Researcher: The target is the protein component of ribonuclease P from Actinomycetota. What is the site like?

Modeller: It is a stretch of sheet flanked by helices and loops, with hydrophobic patches among many lysines and arginines. All structures and binding effects discussed here are computed, not measured.

Researcher: The target sequence is: MSRADGEGPREKRGRITRSRDFDAVYRRGRSAANRHMVVYAFPREREGDTDARLGLSVSKKVGGAVQRNRVKRVLREQFAGLDNRVPAGQDVVVIARRGLAEYADEQGSAAVGARLGELLERLFEAGGATP

The starting minibinder, our first parent, is: SYEERQRRKQEIKDDFEDDVYDIAMESLREMEKAKGRAGRAEVMAKTYENFGKAFAKYERRLAAVQ

The predicted pose of the binder on its target:
Amino acid sequence: MSRADGEGPREKRGRITRSRDFDAVYRRGRSAANRHMVVYAFPREREGDTDARLGLSVSKKVGGAVQRNRVKRVLREQFAGLDNRVPAGQDVVVIARRGLAEYADEQGSAAVGARLGELLERLFEAGGATP
Amino acid sequence: SYEERQRRKQEIKDDFEDDVYDIAMESLREMEKAKGRAGRAEVMAKTYENFGKAFAKYERRLAAVQ
């Protein structure tokens, strides 16, 4: 029903109403960006769900409907090969930037995956992350 | 009709993705100006709150289609 590709960057609990809940979440949320995309990662509050979840956002500003669907497909495919780099219990949101559709056309799906992988490395690996 | 409802749902989803894009771009600009770890944390908290508002709007609009 709900799919990572269909939901965008959202915790189902968009109604976090207490300031303590917001404070805890923002202290653990992280982001990384390059010229092609922005990636956000947020730890989930609820335990027991170990799979990383992916949300994609590809705005009309990135391209026409065909281009957007292609970018979404490429990102989903490439993220599936990278999800072992994401710690359990993380929600990951990928937002496409302008130029990504053209980049994918010119350089191919694997290149898009490499750029995504670099961002995930910066977010989660000890050698790549800044405390 | 079923087809019209699916088109409407797709439009709502597209609008949501536009909202998220705008929030992310603003977040990037604010991160460039943020001072230190505390400044970046403030930008992240604002970004998270805005994502939550965008998602709540999306959910309400979807519910209105059904």

The first variant changes binder Tyr21 to Gln and Met25 to Gln. Tyr21 rests on target Ser59 and Lys61, while Met25 grazes target Val38 and Arg97. Is binding up, down or flat?

Modeller: Sharply down, by prediction. Gln21 hydrogen-bonds to target Ser57, but the binder shifts and its Asp18 loses its hydrogen bonds. The tyrosine ring may have steadied that region.

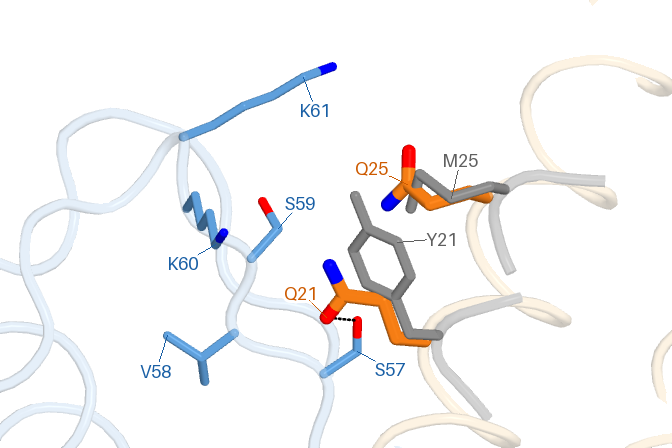
Tyr21 to Gln and Met25 to Gln near target Ser57 to Lys61, with old side chains gray, new ones orange and target residues blue. Here and below, any dashes link polar atoms that lie close in one sampled model; the text goes by what most predictions agree on, which may be fewer bonds.

Researcher: Binder Ala24 touches target Ile95, Arg37 has no stable partner, and Phe51 lies against target Tyr40 and Phe42. Do Ala24 to Trp, Arg37 to Phe and Phe51 to Met improve the binder?

Modeller: It appears not; predicted binding worsens greatly. Trp24 spans target Ser31, Val38, Tyr40 and Ile95, and Phe37 reaches target Phe22, but Met51 keeps only Tyr40. The added bulk may displace the binder.

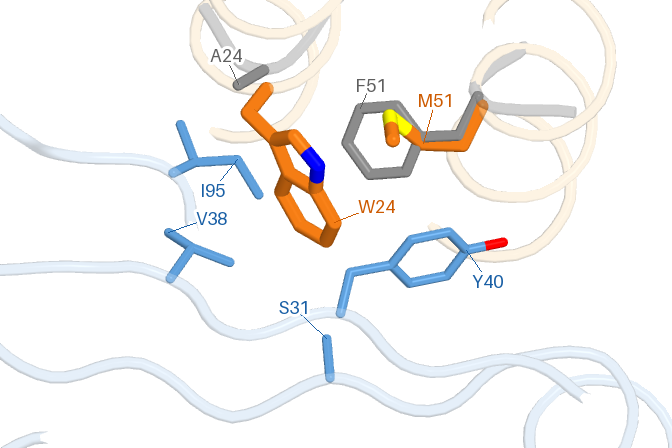
Ala24 to Trp and Phe51 to Met, with target Ser31, Val38, Tyr40 and Ile95.

Researcher: Binder Asp14 forms a salt bridge with target Arg68. Does Asp14 to Asn, with Ala24 to Leu beside target Ile95, help or hurt?

Modeller: It hurts badly in the predictions, which cannot place the binder reliably. Lost charge and crowding are both plausible causes.

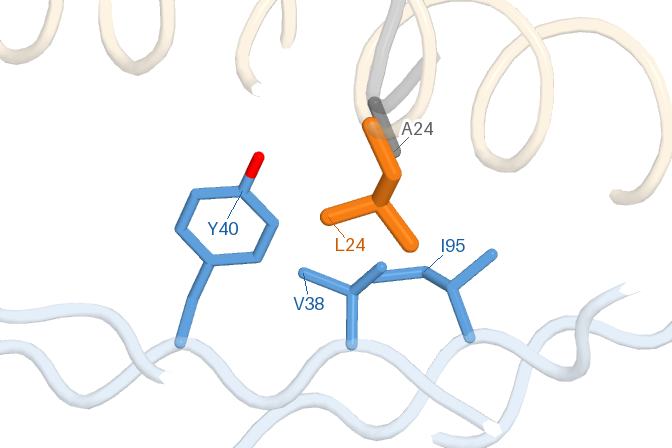
Ala24 to Leu, overlaid on the parent's pose near target Val38, Tyr40 and Ile95.

Researcher: Briefly: Met25 to Trp, Glu49 to Tyr and Ala56 to Leu, and binding? Of these binder residues, only Met25 even brushes the target.

Modeller: Severely impaired, as modelled. None of the new side chains finds a lasting partner, and the binder moves. The contacts do not explain so large a loss.

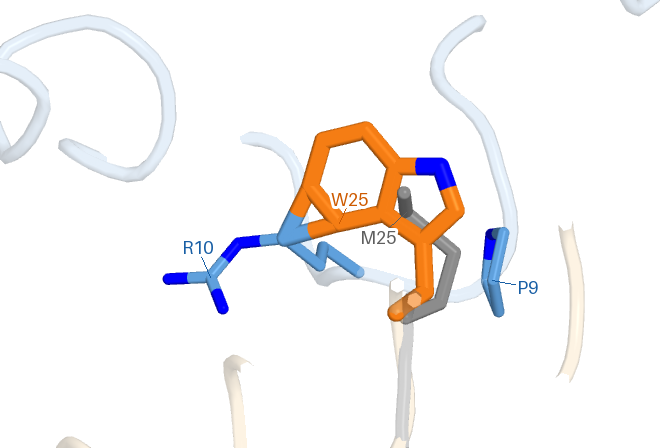
Met25 to Trp, with target Pro9 and Arg10.

Researcher: Binder Leu28 sits on target Val38, while Tyr58 makes no stable contact. Would one anticipate weaker binding from Leu28 to Asp with Tyr58 to Asn?

Modeller: Yes, much weaker binding is anticipated. Neither replacement engages the target, and binder Ser27 loses its hydrogen bond to target Tyr40. A carboxylate probably suits the valine surface poorly.

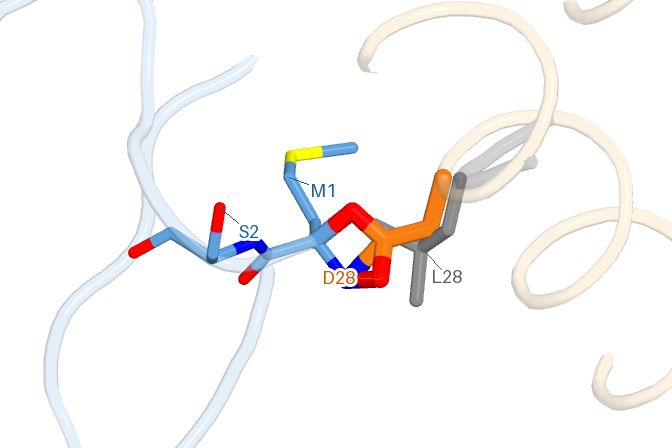
Leu28 to Asp, with target Met1 and Ser2.

Researcher: Next are Asp14 to Glu, Met25 to Glu and Met31 to Ile. The originals respectively pair with target Arg68, graze Val38 and Arg97, and graze Ser31. Up, down or flat?

Modeller: Up, by prediction, and this becomes the parent. Glu14 keeps the Arg68 bridge and touches target Lys60, Glu25 forms a salt bridge with target Arg97, and Ile31 has no stable partner. Acids reaching these basic residues probably help, though no edit is isolated.

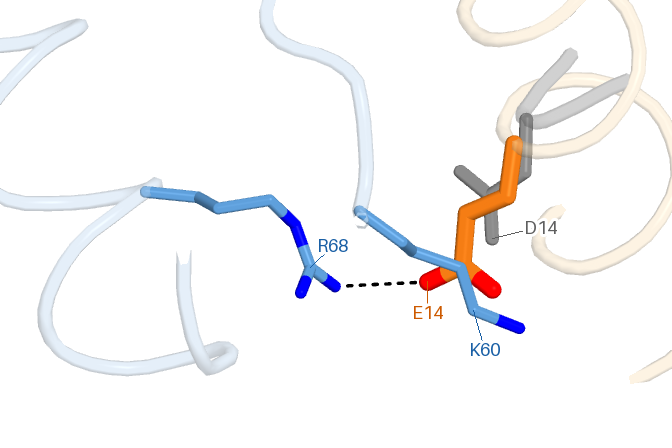
Asp14 to Glu, with target Lys60 and Arg68.

Researcher: Binder Met44 and Thr47 both touch target Tyr40, Met44 also meets target Ser31, and Glu59 is unengaged. Is the new parent improved by Met44 to Trp, Thr47 to Val and Glu59 to Asp?

Modeller: It appears not; modelled binding worsens. The replacements keep the same partners, but the pose moves and binder Tyr48 loses its hydrogen bond to the target's Ala41 backbone. Accommodating tryptophan may be the cost.

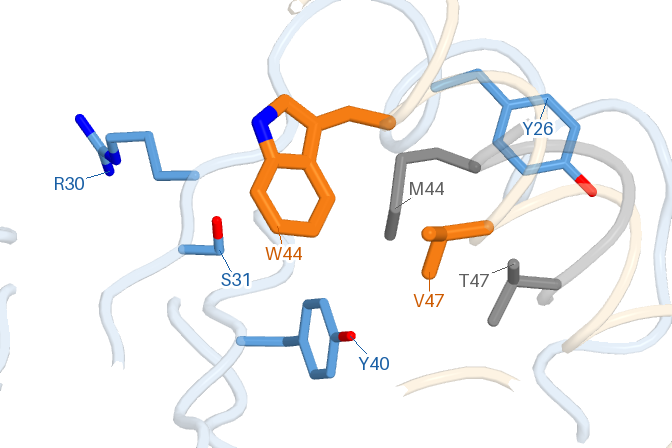
Met44 to Trp and Thr47 to Val, with target Tyr26, Arg30, Ser31 and Tyr40.

Researcher: Binder Asp18 hydrogen-bonds to target Ser59 and the Lys60 backbone, and Glu25 pairs with target Arg97. Do Asp18 to Ala and Glu25 to Ile help or hurt?

Modeller: They are predicted to hurt greatly, and no dependable pose emerges. Neither side chain can make those polar bonds, which likely removes two anchors together.

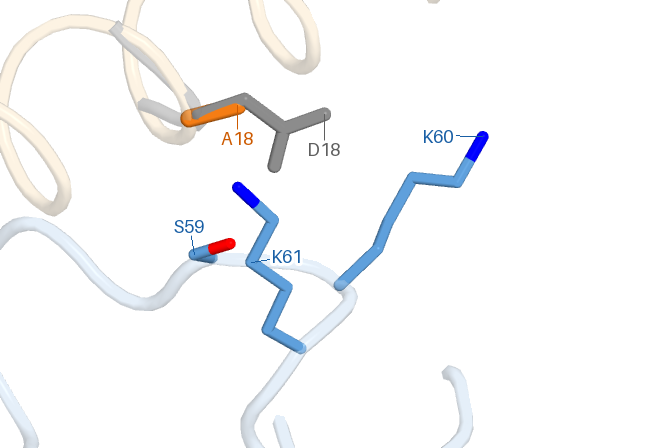
Asp18 to Ala, overlaid on the parent's pose near target Ser59, Lys60 and Lys61.

Researcher: Binder Lys13 sits near the like charge of target Lys72. Binder Tyr48 contacts target Val25, Arg30 and Phe42, and bonds to the Arg30 and Ala41 backbones. Briefly: Lys13 to Tyr, Tyr48 to Arg and binding?

Modeller: Greatly improved, as computed, so this is the new parent. Tyr13 only skims the target, while Arg48 hydrogen-bonds to the backbone of target Arg27 and Gly29. The binder resettles with its Phe16 and Val20 on target Tyr26 and its Asp15 paired with target Lys60, giving up bridges to Arg68 and Lys72. Relieved repulsion and the new seating may both contribute.

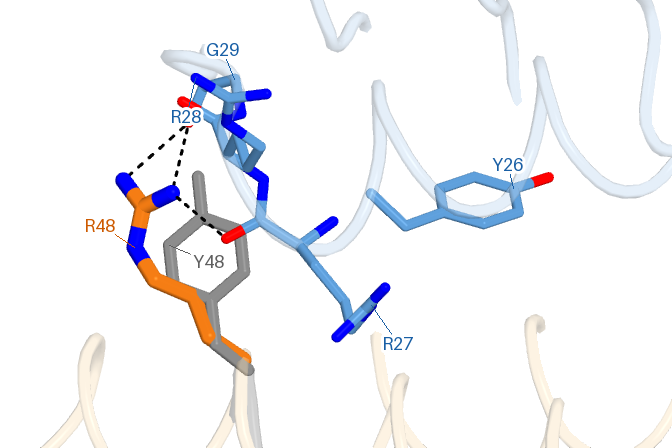
Tyr48 to Arg, with target Tyr26, Arg27, Arg28 and Gly29.

Researcher: Binder Phe16 now covers target Tyr26, and Asp18 adds a salt bridge with target Lys60 to its hydrogen bonds. Would one expect weaker binding from Phe16 to Val with Asp18 to Trp?

Modeller: Yes, far weaker binding is expected, with no trustworthy placement. Valine offers less surface and tryptophan cannot replace a carboxylate, so either could be responsible.

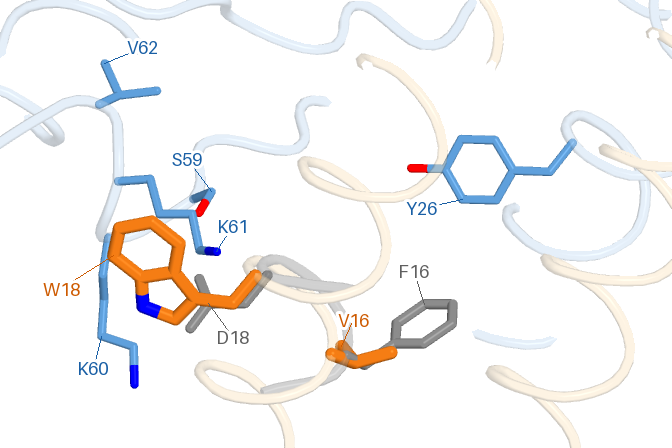
Phe16 to Val and Asp18 to Trp, overlaid on the parent's pose near target Tyr26 and Ser59 to Val62.

Researcher: Binder Phe55 lies against target Ser19, Arg20 and Asp23, while Glu59 remains unengaged. Phe55 to Met with Glu59 to Gln: up, down or flat?

Modeller: Flat in the predictions, so the parent stays. Met55 touches target Ser19, Phe22 and Asp23, and Gln59 hydrogen-bonds to Ser19, but binder Asp15 loses its salt bridge. Gains and losses seem to cancel.

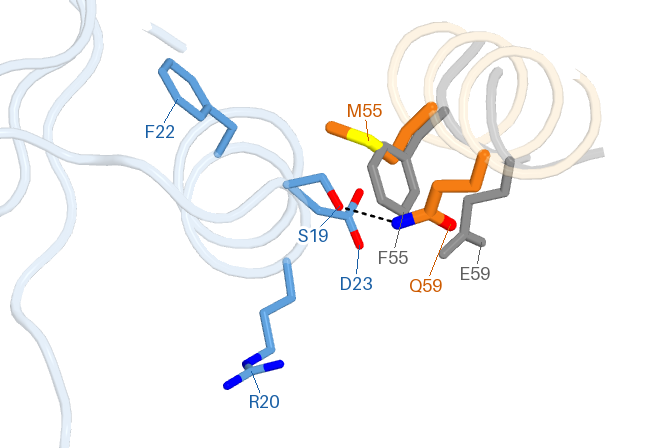
Phe55 to Met and Glu59 to Gln, with target Ser19, Arg20, Phe22 and Asp23.

Researcher: Is the binder improved by Glu14 to Ser, Phe16 to Val and Asp18 to Glu? Glu14 now just grazes target Lys60 and Arg68; the other two hold target Tyr26, Ser59 and Lys60.

Modeller: It appears not; computed binding worsens. Glu18 preserves the hydrogen bonds and pairs with target Lys61, and Ser14 brushes Lys60, but Val16 loses Tyr26. That missing aromatic contact is a likely contributor.

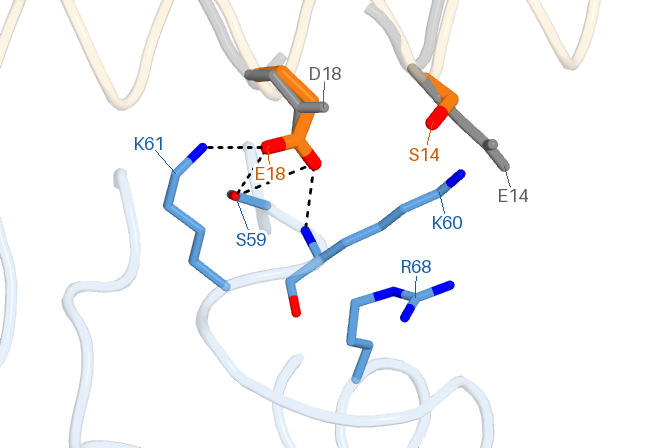
Asp18 to Glu and Glu14 to Ser, with target Ser59, Lys60, Lys61 and Arg68.

Researcher: Binder Phe51 rests on target Tyr26 and Tyr40, Tyr58 meets target Ser19, and Glu14 is marginal. Do Glu14 to Tyr, Phe51 to Val and Tyr58 to Asn help or hurt?

Modeller: They hurt heavily, by prediction. Tyr14 reaches target Lys60, but Val51 and Asn58 disengage, and binder Phe16 and Val20 leave Tyr26. The cluster around that tyrosine may depend on Phe51.

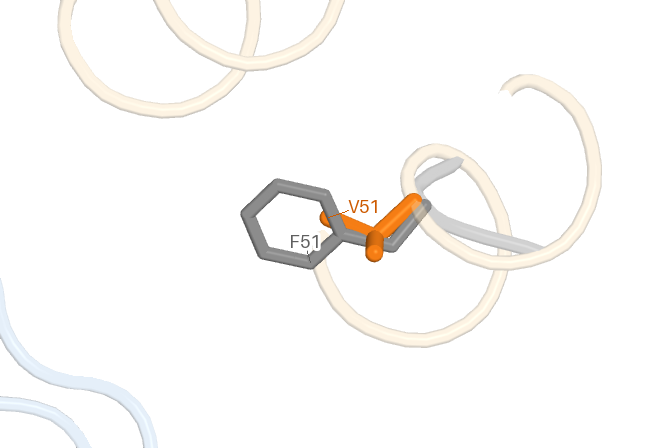
Phe51 to Val, with no target residue near enough to draw.

Researcher: Briefly: Glu14 to Asp, Glu25 to Met and Phe55 to Tyr, and binding? The originals respectively skim target Lys60 and Arg68, pair with Arg97, and cover Ser19, Arg20 and Asp23.

Modeller: Strongly impaired, as modelled. Asp14 stays marginal, Met25 cannot keep the salt bridge, and Tyr55 disengages as binder Phe16 and Val20 slide off target Tyr26. Losing the Arg97 pairing may destabilize this seating.

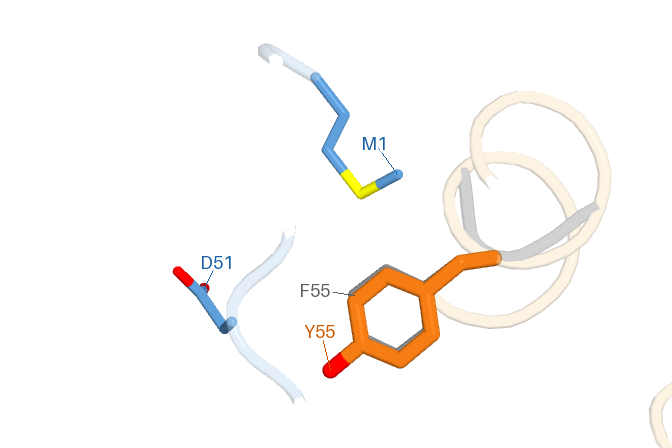
Phe55 to Tyr, with target Met1 and Asp51.

Researcher: Binder Gly52 lightly touches target Asp23 and Arg27, beside Phe51 on its two target tyrosines. Would one anticipate weaker binding from Phe51 to Ala with Gly52 to Lys?

Modeller: Yes, much weaker binding is anticipated. Ala51 retains only target Tyr26, Lys52 merely brushes Asp23, and binder Phe16 and Val20 again lose Tyr26. That fits a need for the ring, though lysine could also disturb the fit.

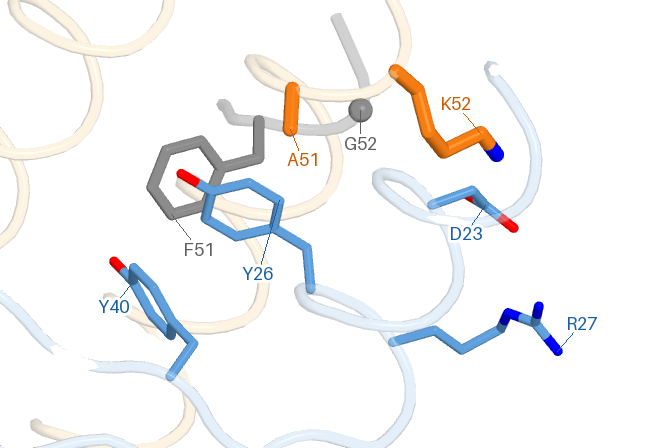
Phe51 to Ala and Gly52 to Lys, with target Asp23, Tyr26, Arg27 and Tyr40.

Researcher: Binder Ala24 now only grazes target Val38 and Ile95, while Phe16 holds target Tyr26. Phe16 to Val with Ala24 to Gly: up, down or flat?

Modeller: Far down, in the predictions. Neither replacement keeps a stable contact. Valine again seems too short for Tyr26, and glycine may loosen the helix.

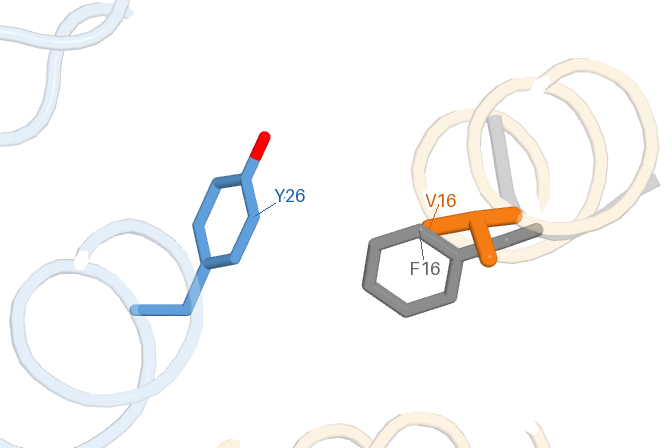
Phe16 to Val, with target Tyr26.

Researcher: Do Glu17 to Leu, Asp18 to Trp and Phe51 to Ile improve the binder? The originals respectively skim target Leu56 through Ser59, bond to Ser59 and Lys60, and rest on Tyr26 and Tyr40.

Modeller: It appears not; predicted binding worsens greatly, and the placement is uncertain. Removing a polar anchor and an aromatic one together is the likely cause.

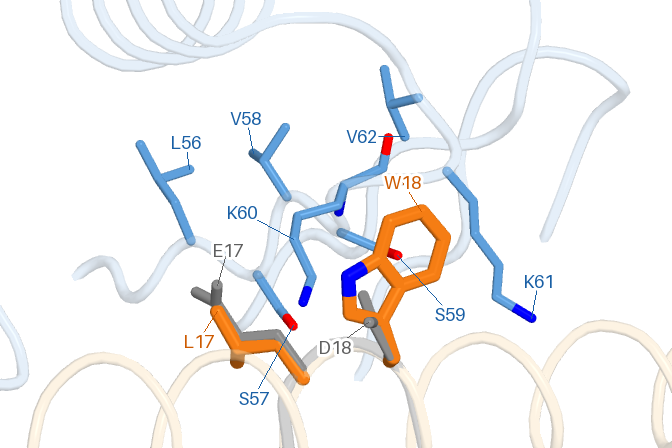
Asp18 to Trp and Glu17 to Leu, overlaid on the parent's pose near target Leu56 to Val62.

Researcher: Binder Arg37 just reaches target Pro131, and Phe55 covers target Ser19, Arg20 and Asp23. Do Arg37 to Leu and Phe55 to Tyr help or hurt?

Modeller: Neither, as computed, and the parent stays. Leu37 is unengaged, while Tyr55 keeps the packing and hydrogen-bonds to Ser19 and the Arg20 backbone. Tyrosine seems tolerated, so its earlier poor showing probably involved the accompanying edits at 14 and 25.

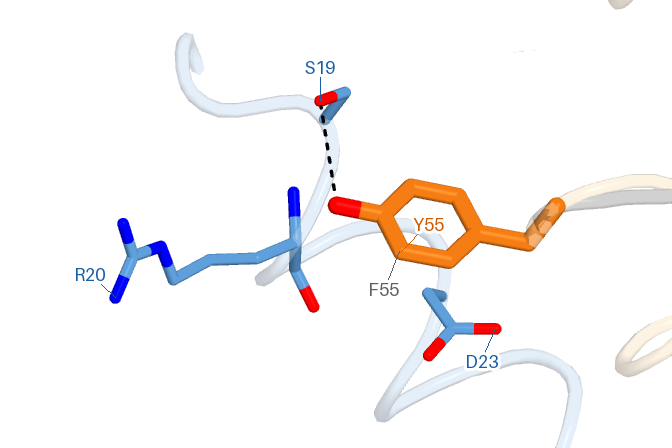
Phe55 to Tyr, with target Ser19, Arg20 and Asp23.

Researcher: Which design is best overall?

Modeller: The one carrying Lys13 to Tyr, Asp14 to Glu, Met25 to Glu, Met31 to Ile and Tyr48 to Arg. It has a confidently modelled interface and is predicted to bind far better than the start. Its sequence is: SYEERQRRKQEIYEDFEDDVYDIAEESLREIEKAKGRAGRAEVMAKTRENFGKAFAKYERRLAAVQ

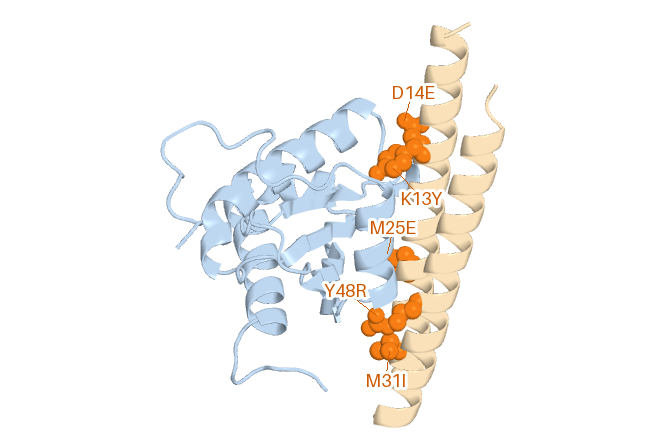
The final complex, with the target pale blue, the binder pale orange and side chains that differ from the start as orange spheres.

Researcher: What does this target want from a binder?

Modeller: The predictions favor acids along the binder's first helix: Asp15 and Asp18 facing target Lys60, Asp22 facing target Lys61, and Glu25 facing target Arg97. Asp18 also hydrogen-bonds to target Ser59 and the Lys60 backbone, while binder Tyr21 and Leu28 supply packing nearby.

They also favor a hydrophobic cluster of binder Phe16, Val20 and Phe51 around target Tyr26, with binder Arg48 bonding to the adjacent target backbone. Binder position 55 seems more permissive, accepting Phe, Met or Tyr.

They disfavor shrinking the binder's rings at 16, 21 or 51, removing its acids at 18 or 25, charging position 28, and putting bulky residues or glycine at 24. Every variant combines edits, so each of these preferences remains an inference.